# Designing a nanobody against a Polaribacter RelE/ParE family toxin

The target is a type II toxin-antitoxin system RelE/ParE family toxin from Polaribacter.

Target sequence: MEVVWTEESKKSLNEIYKTIFEKSPQNALMVFNELILLGDSLKNTTLEYSKDLIINDEAVRVVSKWSYKVIYKKTVNTIFILDLFDSRQDLDKLFVFKKRS

Starting nanobody sequence: DVQLVESGGGVVQPGGSLRLSCVASGYTSGILMMGWYRQAPGKEREKVAHILRFNTKNYADSAKGRFTISRDESKNTVYLQMNSLRPEDTAAYYCRARDGTTGKSYWGQGTLVTVSS

Modelled complex:
Amino acid sequence: MEVVWTEESKKSLNEIYKTIFEKSPQNALMVFNELILLGDSLKNTTLEYSKDLIINDEAVRVVSKWSYKVIYKKTVNTIFILDLFDSRQDLDKLFVFKKRS
Amino acid sequence: DVQLVESGGGVVQPGGSLRLSCVASGYTSGILMMGWYRQAPGKEREKVAHILRFNTKNYADSAKGRFTISRDESKNTVYLQMNSLRPEDTAAYYCRARDGTTGKSYWGQGTLVTVSS
Repeated sequence: MEVVWTEESKKSLNEIYKTIFEKSPQNALMVFNELILLGDSLKNTTLEYSKDLIINDEAVRVVSKWSYKVIYKKTVNTIFILDLFDSRQDLDKLFVFKKRS
Repeated sequence: DVQLVESGGGVVQPGGSLRLSCVASGYTSGILMMGWYRQAPGKEREKVAHILRFNTKNYADSAKGRFTISRDESKNTVYLQMNSLRPEDTAAYYCRARDGTTGKSYWGQGTLVTVSS
């Protein structure tokens, strides 16, 4: 099982880091490391991080740490980290992931 | 364990340039941060720059605009390009690697940089 971080997810992680760094460089490093570890840990999971599903398209799943959401998709051999965002600050991403009925 | 080997130190005139290299070997898959620190005689060791996964970088104020950290992941090597060197940059420069899972830090033996006219 392999974890692949998309270019969008890398960009989003960098923006989260830079935003926190302006207030606290120590917290920025801690959050960066914890989000990396969370995303990479998904290769070892089956269903334990899928409770907080806010997306119902093509088996896209969400896992959370603090206010941060990690959006991923699991295939047979690969976990794709699709995006990350701060749910308190990125309402547009929350709306985009929500499917209308 | 991780081993770090620095190179590229030396004596240079003010305004000159040096490029430091740090090669990591061993169990490097858990290393999420590499960086450069320096210690001048009689002073505490201080961060100069670090580089995280996905090429995220930070610099100490004294290094901004003059120093550039970079990484060649295929060679497990981190570089510090130091331009516009000043006598105040004279120090032993140490490479650091930090395991993201365990929090353990590994240090190199250091390479000496002397900026003197």

All structures and binding effects described here are computed, not measured.

## The CDR loops and the target's 32–40 stretch

What does L52F/F54K/G100Y do to the starting design?

Result: Computed binding goes down. The variant trades an aromatic ring at CDR2 position 54 for one at 52 and adds another in CDR3. Neither design docks convincingly, so contacts cannot explain the drop. The starting design remains the parent sequence, on which variants are built until one improves on it.

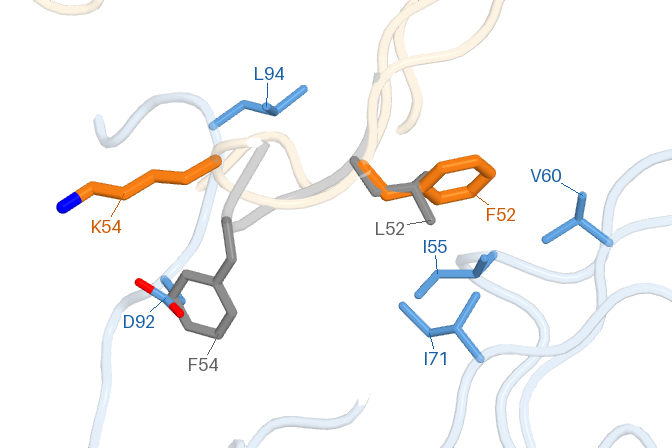
L52F/F54K near target Ile55, Val60 and Ile71, with the old binder overlaid on the new pose, old side chains in gray, new ones in orange and target residues in blue. Throughout, dashed lines are the polar contacts of just the one model drawn; the text counts only contacts that most of the models share.

How does L32I/G103R, spanning CDR1 and CDR3, fare?

Result: The modelled interaction gets much stronger, and a defined pose appears. Binder Ile32, which branches closer to the backbone than leucine, rests against target Phe32 and Asn33. Binder Arg103 supplies a positive charge that pairs with target Glu34. Either or both may anchor the complex, and both enter the parent sequence.

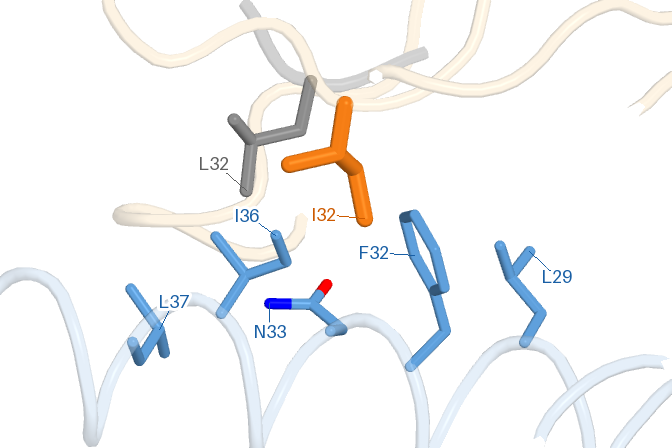
L32I beside target Leu29, Phe32 and Asn33.

What follows from the chemically conservative pair F54Y/R98K?

Result: The pair is predicted to destabilize the complex severely. In the parent, binder Phe54 lies against target Trp5, Lys10, Leu13 and Ile36, while binder Arg98 hydrogen-bonds to target Asn33. Now the nanobody shifts, its Tyr54 meeting target Asp83 and its Lys98 grazing target Leu53. A hydroxyl may be costly to bury in the largely nonpolar site that Phe54 occupied.

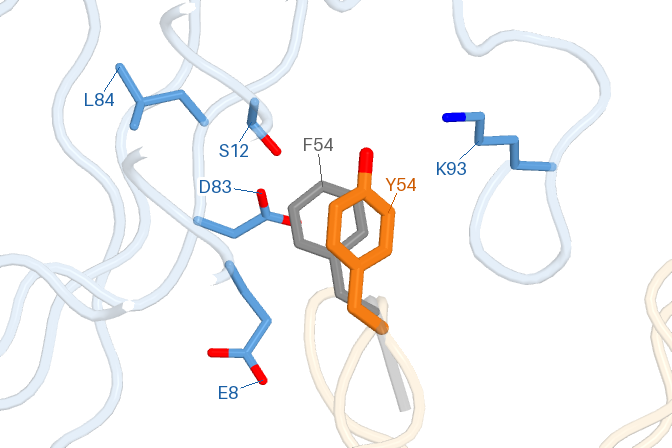
F54Y near target Asp83 and Leu84, with the old binder overlaid on the new pose.

What happens with T56G/G100F, which introduces one glycine and replaces another?

Result: Computed binding falls sharply. Binder Thr56 had a hydrogen bond to target Asn14 and leaned on target Tyr17, and glycine keeps neither contact. Binder Phe100 reaches target Asn33 and Leu37 but lacks Gly100's backbone hydrogen bond to Asn33. The added nonpolar contact apparently cannot repay these losses.

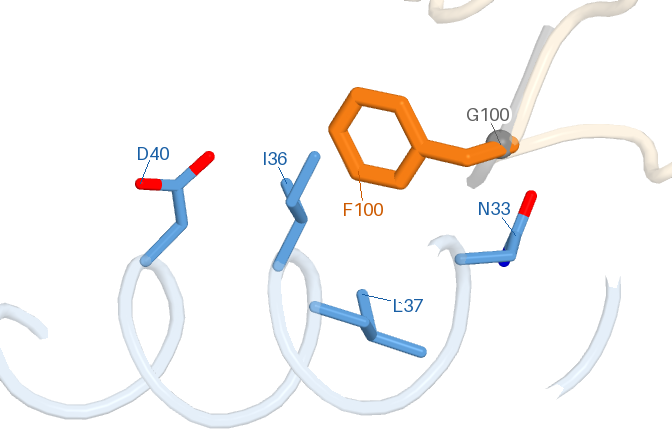
G100F beside target Asn33, Ile36 and Leu37.

How does CDR2 respond to L52F/R53I/F54G?

Result: The variant is predicted to bind far more weakly and has no reliable pose. In the parent, binder Leu52 touches target Tyr17 and Phe32, and binder Arg53 forms a salt bridge with target Asp40. Isoleucine cannot supply that charge, and glycine at 54 leaves nothing to cover target Trp5 and Leu13, so several supports probably fail together.

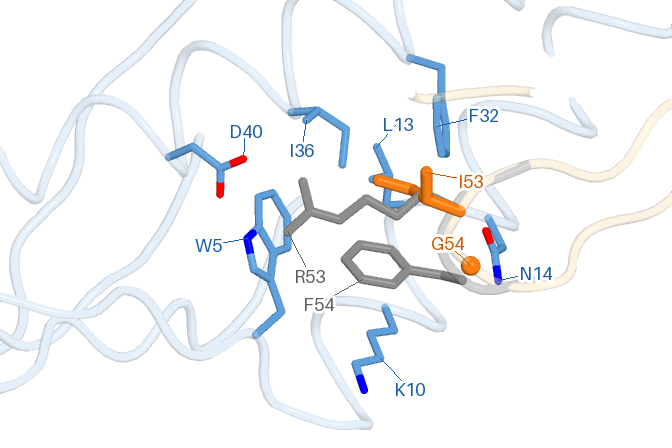
R53I/F54G overlaid on the parent's pose, near target Trp5, Leu13, Ile36 and Asp40.

What is the effect of H50M/R98E?

Result: The modelled interaction gets much weaker. Methionine gives up the hydrogen bond from binder His50 to target Tyr17. Binder Glu98 only brushes target Leu29 and lacks arginine's hydrogen bond to target Asn33. Both lost polar contacts are plausible causes, so the charge reversal cannot be blamed alone.

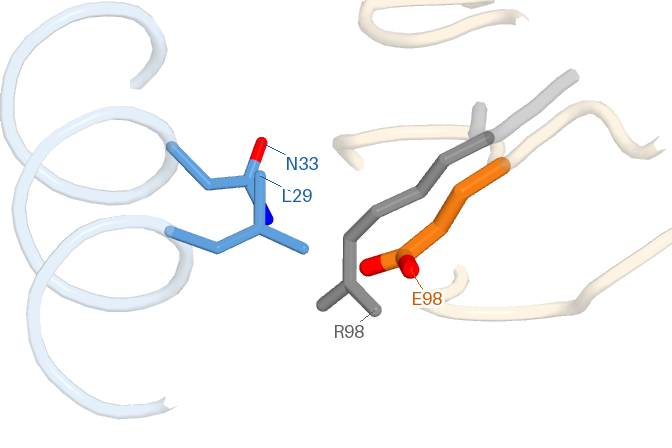
R98E beside target Leu29 and Asn33.

## CDR2 and its neighbors across the target helices

Where does T56I/R98K leave the design?

Result: Computed binding is about unchanged, and the parent sequence stays. Binder Ile56 exchanges threonine's hydrogen bond for packing against target Asn14, Tyr17 and Phe32, while binder Lys98 loses the bond to target Asn33. Gains and losses may cancel. Since R98K is tolerated here, F54Y becomes the likelier cause of the earlier F54Y/R98K drop.

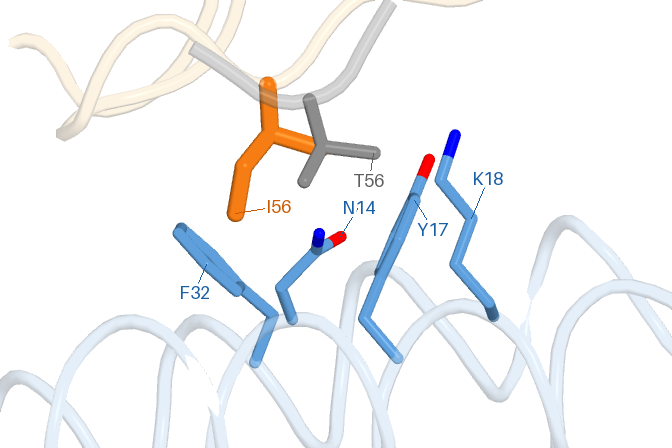
T56I among target Asn14, Tyr17, Lys18 and Phe32.

What comes of I32H/L52K/F54W?

Result: This set is predicted to be very harmful, leaving no dependable pose. Binder Ile32 and Leu52 both contacted the ring of target Phe32, a surface that polar histidine and charged lysine probably suit poorly. Tryptophan may also be too large for the site of binder Phe54.

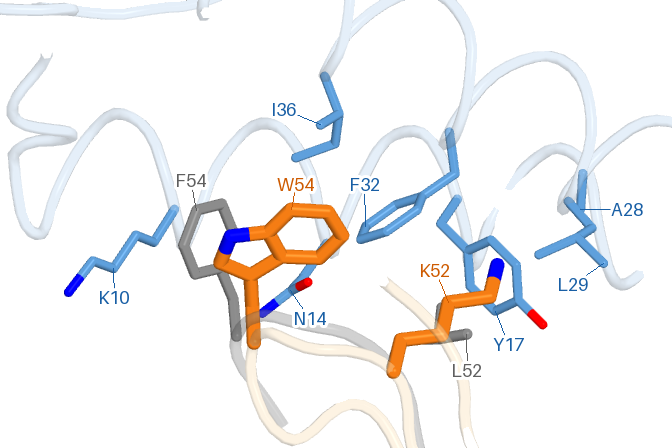
L52K/F54W overlaid on the parent's pose, near target Lys10, Tyr17, Phe32 and Ile36.

What happens when histidines replace arginines in R53H/R103H?

Result: Computed binding drops steeply, and the nanobody can no longer be placed with confidence. Binder Arg53 and Arg103 formed salt bridges with target Asp40 and Glu34, respectively. Histidine is shorter and mostly uncharged at neutral pH, which suggests that at least one of these sites needs a long, positive side chain.

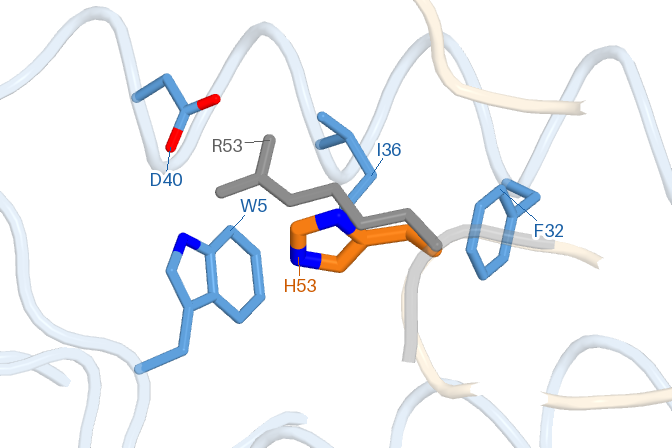
R53H overlaid on the parent's pose, near target Phe32, Ile36 and Asp40.

How do the aromatic side chains of T56F/R98Y perform?

Result: The variant is predicted to bind more tightly and becomes the parent sequence. Binder Phe56 lies along target Lys10 and Asn14, and binder Tyr98 against target Leu29 and Asn33. Binder His50 also gains packing with target Tyr17 and Phe21. Hydrogen bonds to target Asn14 and Asn33 are lost, as is the one from binder Asn58 to target Tyr17, so the broader packing seems to outweigh them.

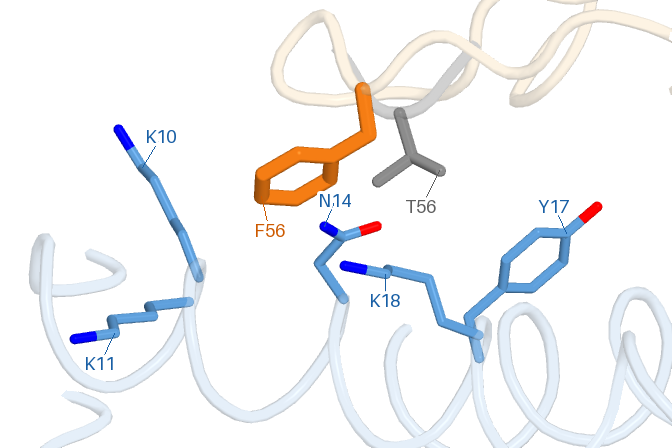
T56F beside target Lys10, Asn14 and Tyr17.

What does the all-hydrophobic set I32L/L52V/F54I do?

Result: It is predicted to destabilize the complex greatly, and no trustworthy pose remains. The mutations reshape binder residues 32 and 52, both partners of target Phe32, and remove the ring that covered target Trp5, Lys10 and Leu13. Nonpolar character alone appears insufficient, with length and branching likely to matter too.

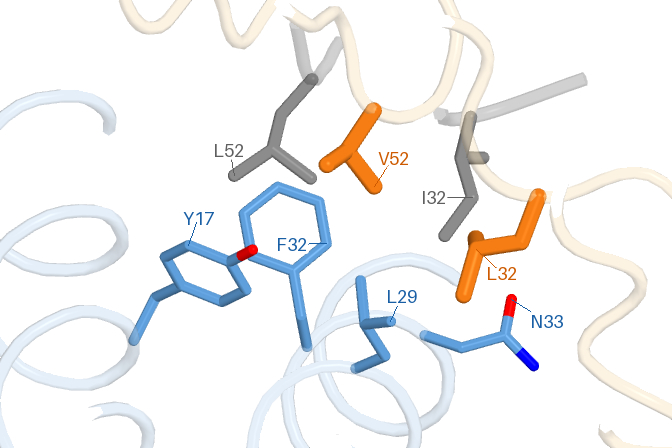
I32L/L52V near target Tyr17, Leu29, Phe32 and Asn33.

## CDR2 from target Asp40 to the 10–21 helix

What is the outcome of R53K/N58Y/Y98R?

Result: Computed binding goes up, and all three mutations pass into the parent sequence. Binder Asn58 had only grazed target Tyr17, whereas Tyr58 lies against target Tyr17, Lys18 and Phe21 and hydrogen-bonds to Asn14. Binder Lys53 preserves arginine's packing and its salt bridge to target Asp40, and the restored Arg98 regains its bond to target Asn33. Tyr58 changes the contacts most, though its contribution is not isolated.

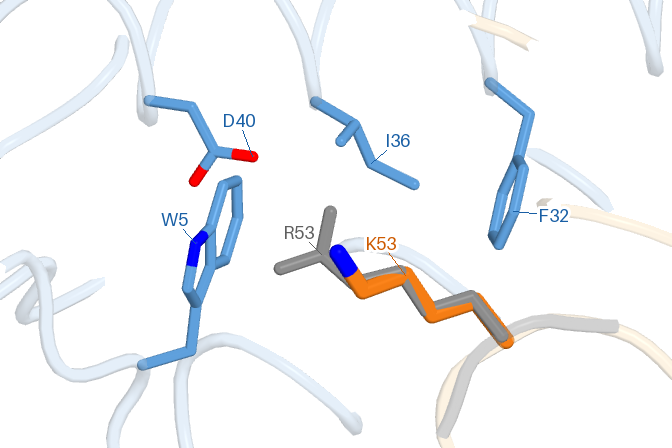
R53K beside target Trp5, Phe32, Ile36 and Asp40.

How does the interface take L52P/F56Y?

Result: Much weaker binding is predicted, with no settled pose. Proline removes the leucine that spanned target Tyr17 and Phe32, and its constrained backbone may distort CDR2. Tyrosine adds a hydroxyl to the ring beside target Lys10 and Asn14. Proline looks the more disruptive change, but that is an inference from chemistry.

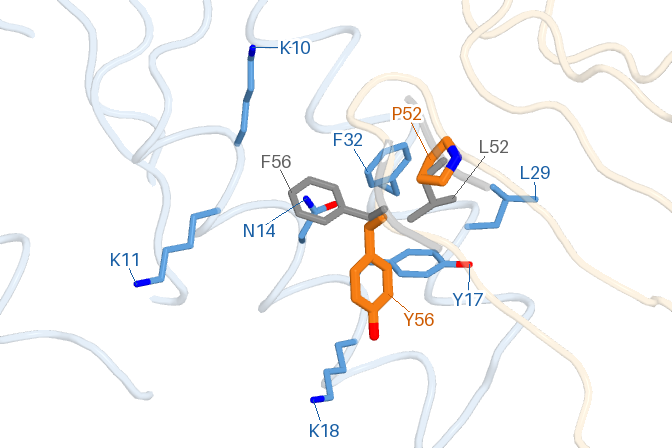
L52P/F56Y near target Lys10, Asn14, Tyr17 and Phe32.

What do the small polar residues of F56N/Y58D bring?

Result: The modelled interaction weakens greatly. Binder Asn56 hydrogen-bonds to target Asn14, and binder Asp58 to target Tyr17. However, these positions no longer cover target Lys10 and Lys18, and binder His50 loses its bond to target Tyr17 and its contact with Phe21. New hydrogen bonds seem a poor substitute for broad rings along this helix.

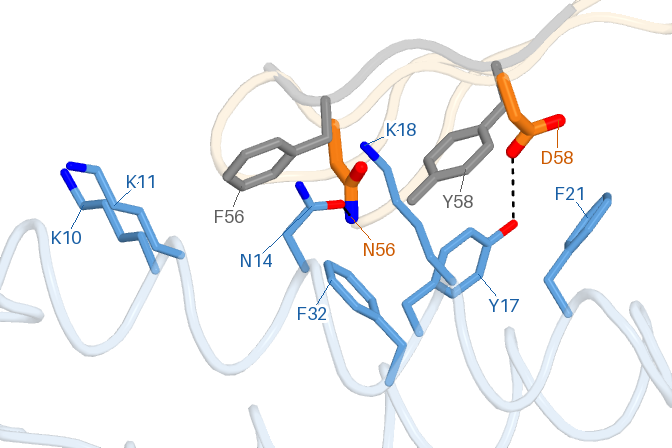
F56N/Y58D beside target Lys10, Asn14, Tyr17, Lys18 and Phe21.

## Around target Leu29, Asn33 and the neighboring helix

What happens in CDR1 and CDR3 with M33H/G100V?

Result: The pair is predicted to be highly harmful. Binder His33 still touches target Leu29, as methionine did, but binder Val100 meets target Asn33 without glycine's backbone hydrogen bond. Binder Arg98 also loses its bond to that asparagine, and binder Ile32 loses its packing. Either mutation may have unsettled this whole cluster.

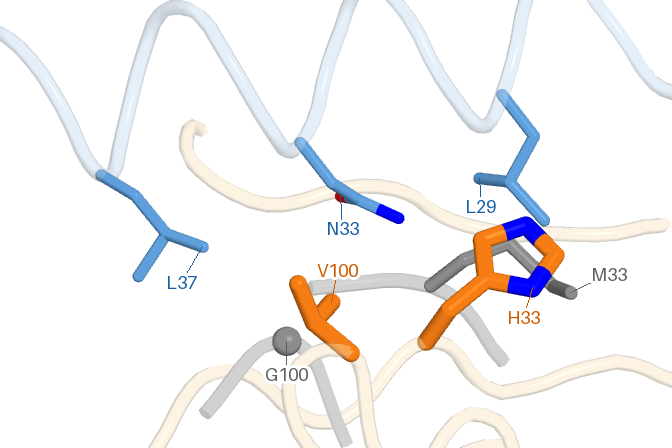
M33H/G100V beside target Leu29, Asn33 and Leu37.

How does F56M/R98Y compare with the parent sequence?

Result: It is predicted to bind more weakly. Binder Met56 keeps the contacts with target Lys10 and Asn14 and adds Phe32. Binder Tyr98 lacks arginine's hydrogen bond to target Asn33, and binder Tyr58 slips off target Phe21. R98Y was part of an earlier gain, so the cost may lie in the flexible methionine or in the changed surroundings.

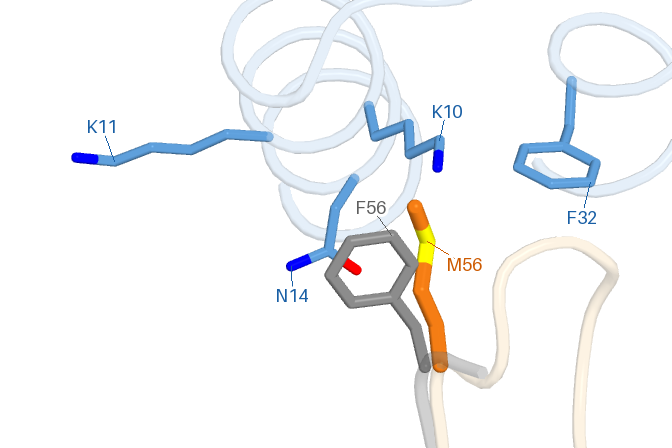
F56M among target Lys10, Lys11, Asn14 and Phe32.

What does shortening side chains with I32V/R103G do?

Result: Computed binding declines. Binder Val32 keeps target Asn33 but touches Leu29 in place of Phe32, while binder Gly103 cannot form the salt bridge to target Glu34. The bond from binder Arg98 to target Asn33 goes as well. This fits the earlier gain from L32I/G103R, again without separating the two positions.

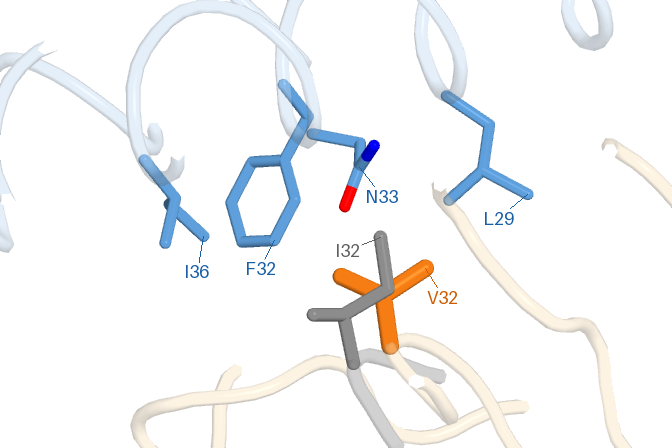
I32V beside target Leu29, Phe32, Asn33 and Ile36.

How does CDR3 respond to R98Y/G100L?

Result: The pair is predicted to be harmless but offers no clear gain, so it is not carried forward. Binder Leu100 retains the backbone hydrogen bond to target Asn33 and adds contact with Ile36 and Leu37, so glycine is not essential here. Perhaps offsetting this, binder Tyr98 lacks arginine's hydrogen bond, Lys53 loses its salt bridge, and Tyr58 leaves target Lys18 and Phe21.

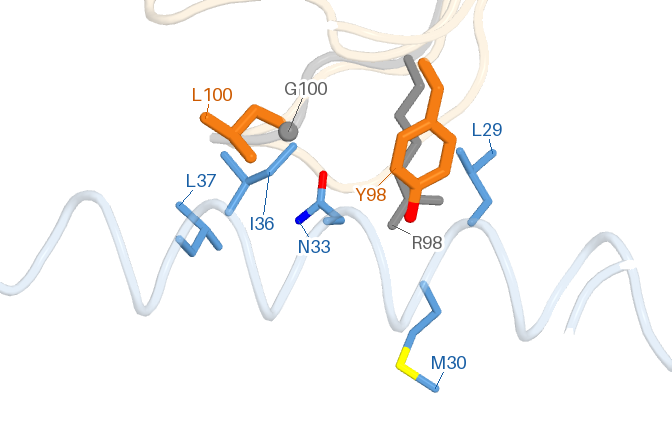
R98Y/G100L beside target Leu29, Asn33, Ile36 and Leu37.

What follows when F56T/Y58N/R103G restores starting residues?

Result: The modelled interaction becomes far weaker. Binder Thr56 recovers its hydrogen bond to target Asn14, but of tyrosine's partners, binder Asn58 keeps only target Phe21. The salt bridge to target Glu34 disappears, and binder Ile32 parts from target Phe32. Losing aromatic packing and a charge pair together probably accounts for the drop.

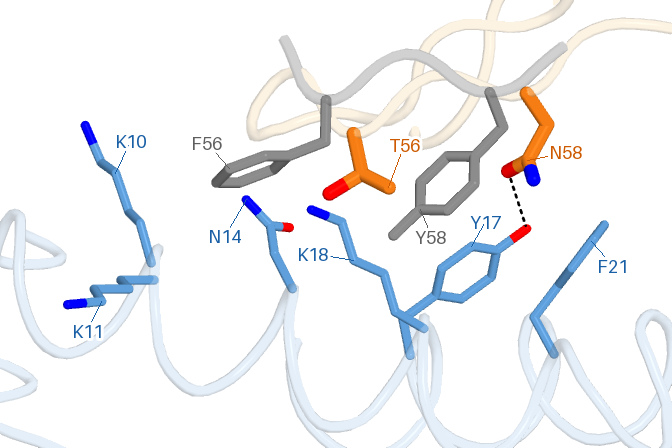
F56T/Y58N beside target Lys10, Asn14, Tyr17, Lys18 and Phe21.

## The whole interface

The best design is the parent sequence established by R53K/N58Y/Y98R. It differs from the start by L32I/R53K/T56F/N58Y/G103R, has a confidently modelled interface, and is predicted to bind far more tightly.

Final sequence: DVQLVESGGGVVQPGGSLRLSCVASGYTSGIIMMGWYRQAPGKEREKVAHILKFNFKYYADSAKGRFTISRDESKNTVYLQMNSLRPEDTAAYYCRARDGTTRKSYWGQGTLVTVSS

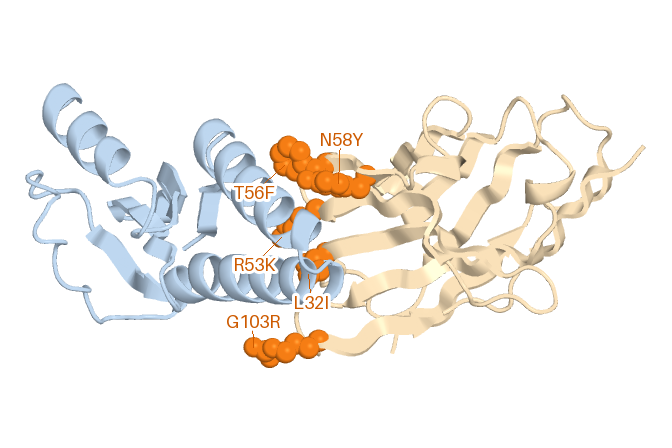
The whole final complex, with the target in pale blue, the binder in pale orange and side chains that differ from the start as orange spheres.

The predictions favor a closely fitted nonpolar center: binder Ile32 and Leu52 against target Phe32, binder Met33 on target Leu29, and binder Phe54 over target Trp5, Lys10 and Leu13. Along the target helix from Lys10 to Phe21, they favor the rings of binder Phe56 and Tyr58, with His50 hydrogen-bonding to target Tyr17.

Around that center, they favor long positive side chains at binder positions 53 and 103, facing target Asp40 and Glu34. Lysine or arginine can make the bridge at 53. Binder Arg98 and the Gly100 backbone hydrogen-bond to target Asn33, though some combinations tolerate lysine or tyrosine at 98 and leucine at 100.

The predictions argue against reshaping or adding polarity to binder positions 32, 52 and 54, shrinking the rings at 56 and 58, removing the positive charges at 53 and 103, or losing the backbone bond at 100. Because every variant combines mutations, these preferences are better supported as a pattern than as rules for single residues.